Side-chain swaps in a minibinder against ThiC

The target was the thiamine biosynthesis protein ThiC from Thermoprotei, possibly a single domain of it.

Target sequence: MGIIDEAKRGQITDEMRAISKLEGIPVEKVRNRISEGKIMLIRNAKYPSRKLVPIGKGLTTKVNVNIGTSSEVVDLDMELQKVKVANKWGDTLMDLSTGGDLDAIRRDIIKASDLPVGTVPVYQIFIESFKKKSGGAYFTEDELLNTVEKHLKDGLNPFSR

Starting binder sequence: MTQEELDELADEIVDILERNIDLPMVVFKDRDPDGRLIQLTVFFSDGRQWIEIDILGLKRRKS

Every structure and every statement about binding below came from computational prediction, not from measurement.

The first design carried R48->G in the binder's third strand, where the arginine had rested against target A45. Once this swap was made, the binder was predicted to grip the target far more tightly than the starting design did. The glycine only grazed target R43, A45 and L156, but binder G47 gained a backbone hydrogen bond with target R43, and binder L23 reached target R161. Removing the side chain may have let the neighbouring loop settle against the target, outweighing lost hydrogen bonds to target I3 and A137. The swap was carried forward.

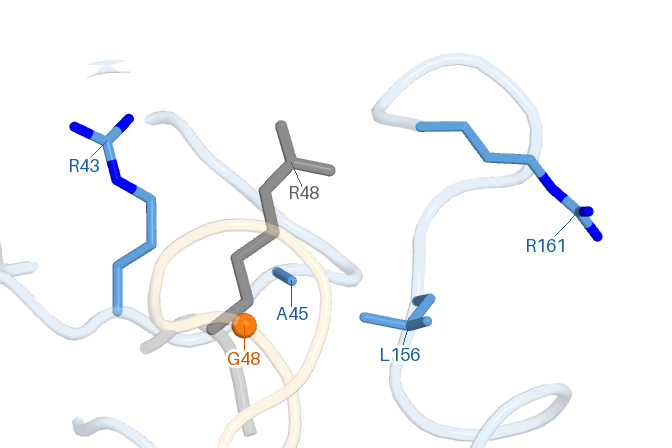
R48->G near target R43, A45, L156 and R161, with the old side chain in gray, the new residue in orange and target residues in blue. Here and below, any dashes link polar atoms that lie close in one sampled model; the text follows the consensus of the predictions, so the two can differ.

In the same strand, I51->S replaced an isoleucine that lay against target P121 and V148. The swap seemed to hurt predicted binding badly relative to the best design so far, and was dropped. The binder shifted, the serine met target L156 instead, and the backbone bond to target R43 disappeared. A small polar group probably could not fill the hydrophobic site that held the strand in place.

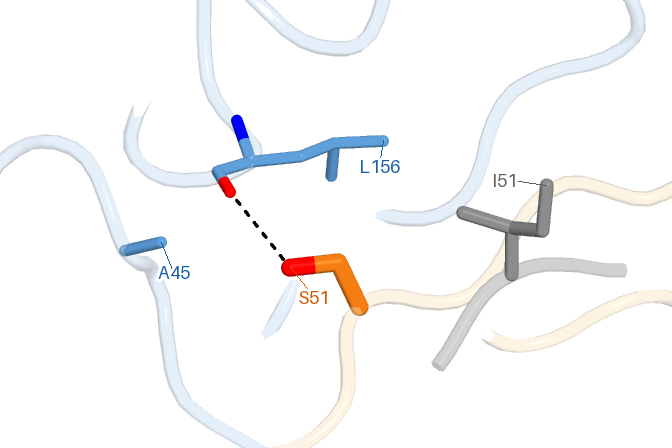
I51->S with target A45 and L156, the old binder laid onto the new pose.

The swap I16->Y altered a residue of the binder's first helix that touched target E141 and L145. Its predicted effect was much weaker binding, so the isoleucine stayed. The tyrosine kept both contacts and added a hydrogen bond to target D142, while binder L23 lost target R161. The bulky, polar-tipped ring may have suited this surface less well than a compact aliphatic group.

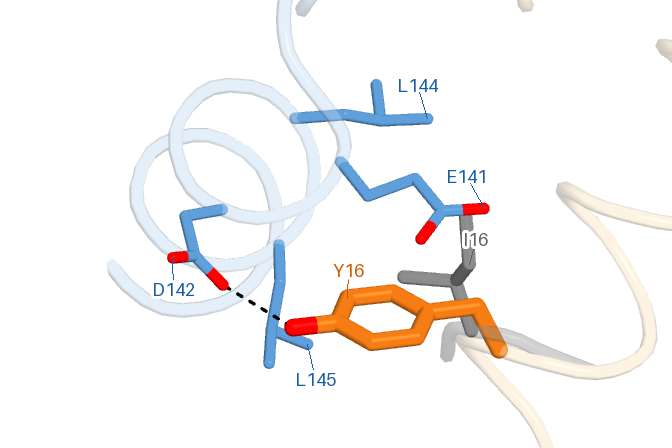
I16->Y beside target E141, D142, L144 and L145.

Back in the third strand, D54->P replaced an aspartate that only brushed target V122. By prediction, this left the binder holding the target far more tightly. The proline sat against target V120 and V122, binder L9 and L58 gained contacts with target F139 and A137 respectively, and binder K59 recovered a backbone hydrogen bond with target A137. A nonpolar ring probably suited the valines better than a charge, and its rigidity may have positioned the chain that followed. The best design so far now carried R48->G/D54->P.

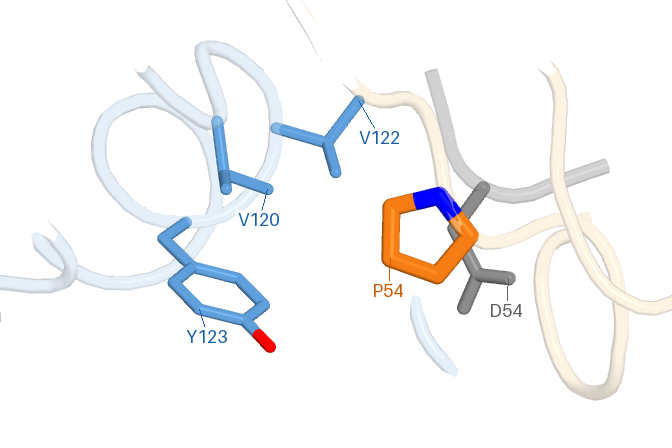
D54->P beside target V120, V122 and Y123.

The next design made the swap V26->L in the first strand, where the valine contacted target M40. With leucine there, the binder was expected to grip more loosely than the best design so far, and valine was retained. The leucine still touched target M40 and nothing changed elsewhere, so the contacts did not explain the loss.

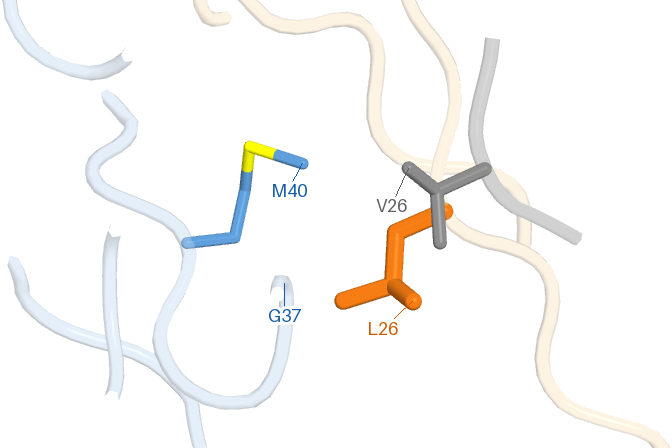
V26->L with target G37 and M40.

The swap W50->F changed a third-strand tryptophan that spread across target I42, T92, M94, P116, V117 and G118 and paired through its backbone with target T119. It seemed not to matter for predicted binding and was not adopted. The phenylalanine gave up target I42 and T92 but kept the rest, suggesting that a smaller aromatic ring covered the essential part of this patch.

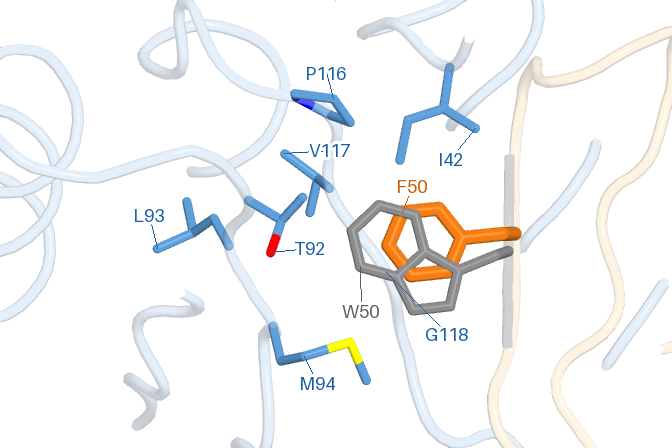
W50->F among target I42, T92, L93, M94, P116, V117 and G118.

Further along that strand, E52->Q neutralised a glutamate that lay against target M94 and also shared a backbone hydrogen bond with target T119. The computed effect was binding that was neither stronger nor weaker, and the glutamate remained. Glutamine preserved both interactions, neither of which appeared to need a negative charge.

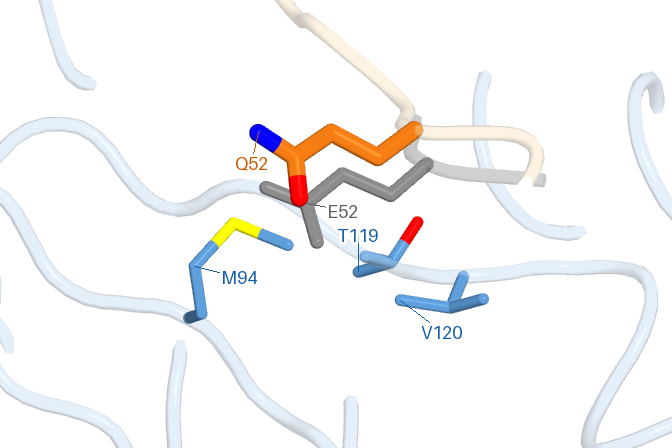
E52->Q beside target M94, T119 and V120.

In the first helix, N20->L replaced an asparagine in contact with target L145. As modelled, the swap left the binder attached less tightly, and it was set aside. The leucine also touched target L145, but despite gains elsewhere, binder I21 lost that residue, binder F44 lost target V148 and binder D46 lost target I4. The added hydrophobic group may have disturbed its neighbours' fit.

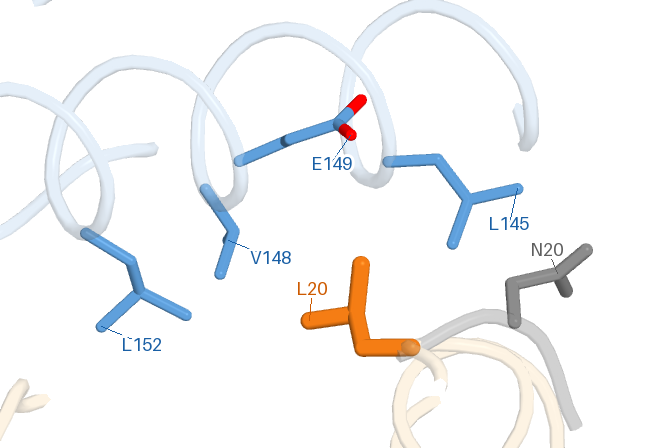
N20->L with target L145, V148, E149 and L152, the old binder laid onto the new pose.

The adjacent loop received I21->T, at an isoleucine nestled against target L145, V148 and L152. After this swap, the predicted grip was far looser than that of the best design so far, which stood unchanged. The threonine made no lasting contact with the target, and binder F44 parted from target V148. Threonine was probably too short and polar for this hydrophobic face of the target helix.

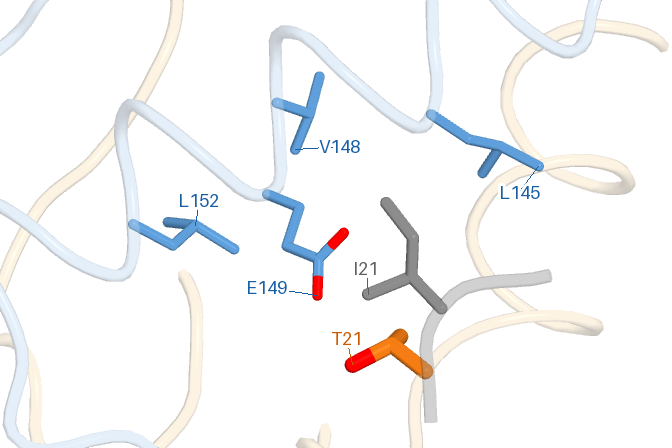
I21->T with target L145, V148, E149 and L152.

The swap I53->L moved the branch point of a third-strand side chain that only skimmed target V122. It appeared to hurt modelled binding and was not kept. The leucine reached target P121, while binder D46 and L58 lost target I4 and A137 respectively. Isoleucine branches at the beta carbon, a shape that favors strands, so it may have mattered more for the binder's conformation than for direct contact.

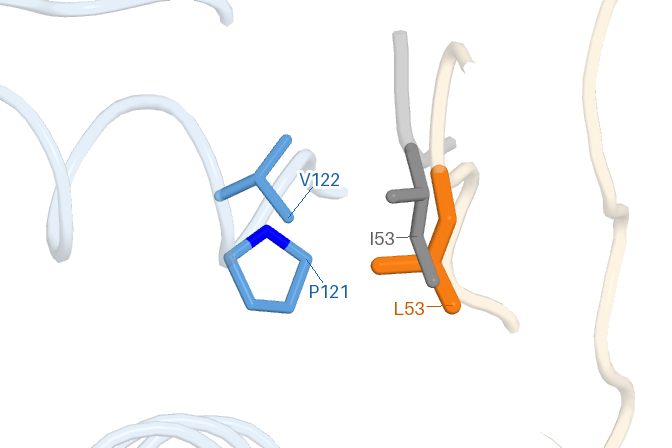
I53->L beside target P121 and V122.

In the first strand, F28->M exchanged a ring that leaned on target M40 for a flexible chain. The expected effect was that binding stayed about as strong, and the swap was not taken up. The methionine had no persistent target contact, which suggested that the ring's contact had contributed little.

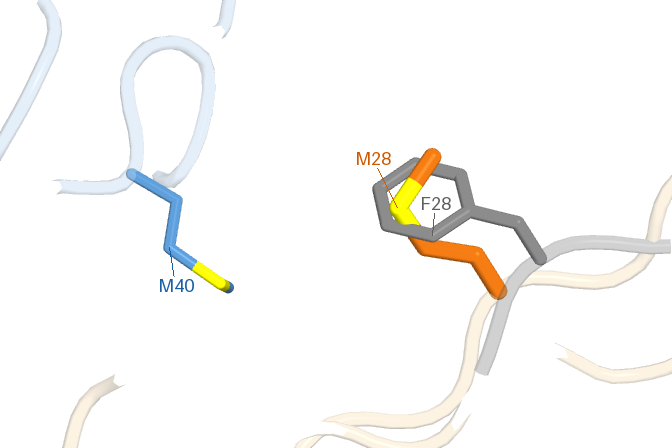
F28->M with target M40.

The design with L58->V shortened a fourth-strand residue that touched target A137 and F139. According to the prediction, this left the binder bound less tightly, so leucine stayed. The valine made only glancing contact with target F126 and F139, binder K59 lost its backbone hydrogen bonds with target A137 and F139, and binder L9 left target F139. The leucine's reach probably helped hold the binder and target strands together.

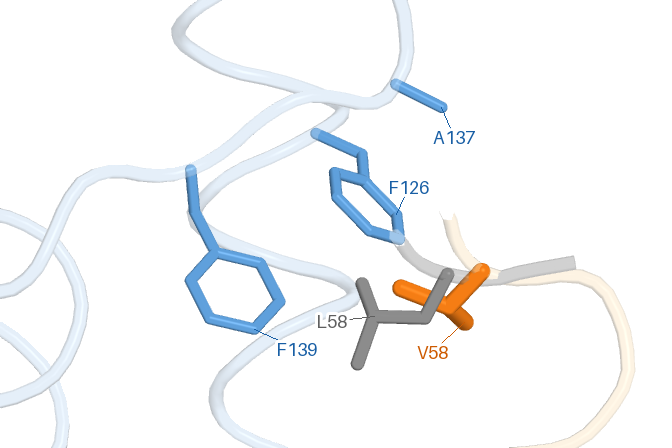
L58->V near target F126, A137 and F139.

The swap I16->D returned to the helix isoleucine, which in the best design so far touched target E141, L144 and L145. Once it was made, the binder was predicted to grip far more loosely, and the design was discarded. The aspartate placed its negative charge near target E141, the binder shifted, and the salt bridge from binder R19 to that glutamate broke. Binder L17 and I21 also lost hydrophobic contacts. Charge repulsion probably compounded the loss of the aliphatic side chain.

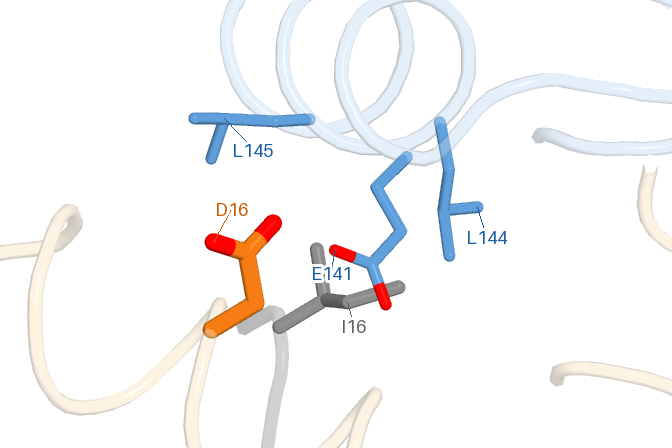
I16->D with target E141, L144 and L145.

Next, V26->W put a large aromatic group in place of the valine beside target M40. This seemed to hurt computed binding and was not carried forward. The tryptophan touched target I4 as well as M40, but alongside some gains elsewhere, binder I21 and F44 lost target L145 and V148 respectively. Since leucine had also fared worse here, the position may have preferred a small, beta-branched residue.

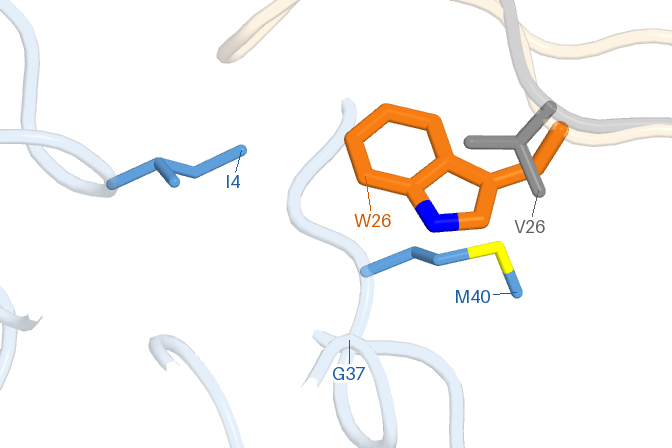
V26->W near target I4, G37 and M40.

The swap I53->F enlarged the third-strand isoleucine that lightly touched target V122. Its predicted effect was weaker binding, and the isoleucine was kept. The ring settled against target V122 and L144 with no losses elsewhere, so the contacts did not account for the result. As with leucine, the loss of beta branching was a possible cause.

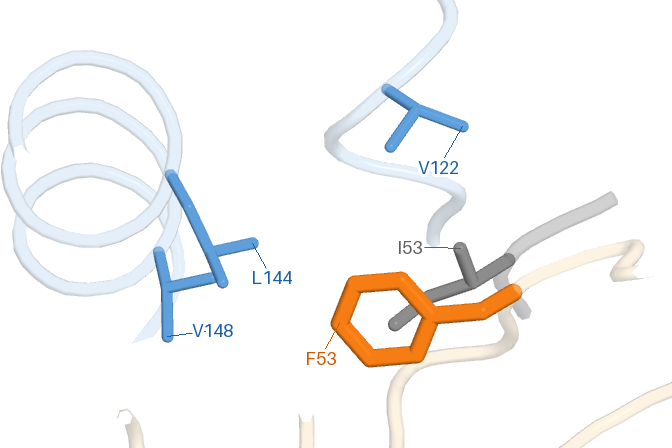
I53->F with target V122, L144 and V148.

With I16->H, an imidazole ring replaced the helix side chain lying against target E141, L144 and L145. In the model this left the binder holding on less tightly, and the swap was dropped. The histidine kept target E141 and L145 and formed hydrogen bonds to target D142 and the E141 backbone. However, it lost target L144, and binder L17 moved from target L144 and V148 to L145. As with tyrosine, new hydrogen bonds apparently could not replace the isoleucine's nonpolar fit.

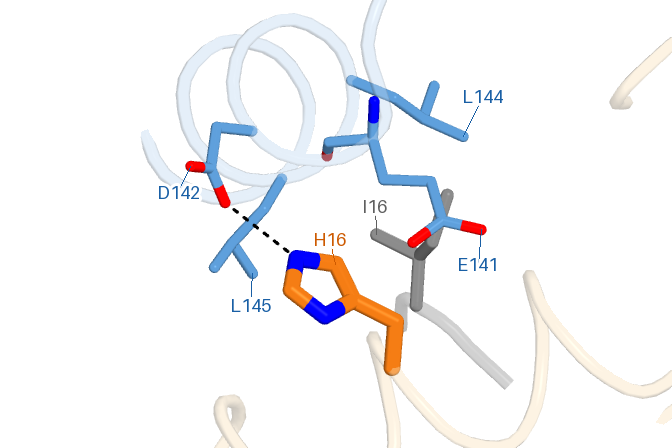
I16->H beside target E141, D142, L144 and L145.

In the loop before the third strand, D46->L replaced an aspartate that contacted target I4. With this swap made, the binder was expected to grip more loosely than the best design so far, and the aspartate remained. The leucine touched target G2 instead. Aspartate often suits tight turns, so the cost may have come from the loop's shape as well as the exchanged contact.

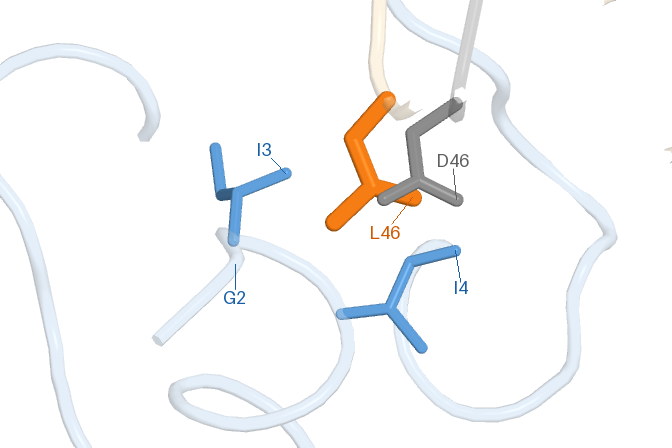
D46->L near target G2, I3 and I4.

The swap G57->V added a side chain to a loop glycine whose backbone was hydrogen bonded to that of target A137. It seemed to hurt predicted binding and was not retained. That bond disappeared, the valine only grazed target F126 and A137, and binder L9, I16 and L58 lost target F139, L144 and A137 respectively. The loop probably relied on a backbone conformation that glycine adopts more easily than valine.

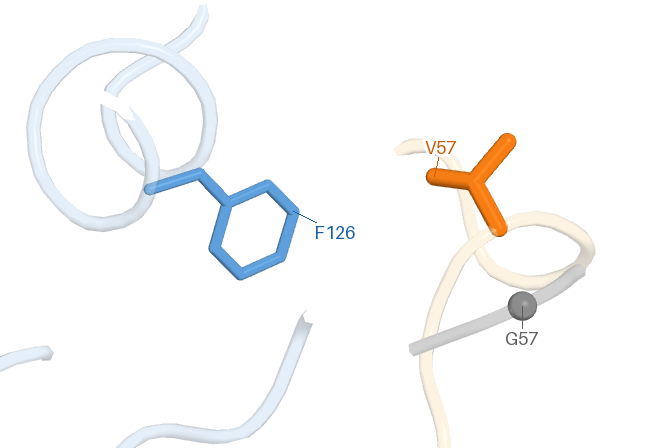
G57->V with target F126.

The best design overall was R48->G/D54->P. It was predicted to bind far better than the starting design, and its interface was modelled with confidence.

Final binder sequence: MTQEELDELADEIVDILERNIDLPMVVFKDRDPDGRLIQLTVFFSDGGQWIEIPILGLKRRKS

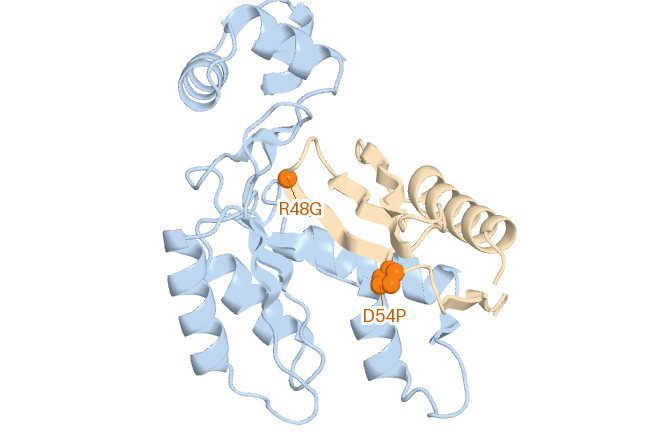
The whole final complex, with the target in pale blue, the binder in pale orange and the swaps R48->G/D54->P marked by orange spheres.

Taken together, the predictions favored a binder that combined well-fitted aliphatic side chains with backbone pairing. Binder I16, I21 and I51 carried the hydrophobic interface against target P121 and the helix bearing L144, L145, V148 and L152, and every more polar replacement tried at these positions weakened predicted binding. Backbone hydrogen bonds joined the binder to target R43, T119, A137 and F139, and appeared to benefit from glycine at binder positions 48 and 57, proline at 54 and leucine at 58. The predictions also preferred the binder's beta-branched V26 and I53, and its polar N20 and D46 over leucine, while tolerating phenylalanine at 50, glutamine at 52 and methionine at 28. They argued against a negative charge facing target E141, against shortening the aliphatic anchors, and against adding bulk merely to gain a contact or a hydrogen bond.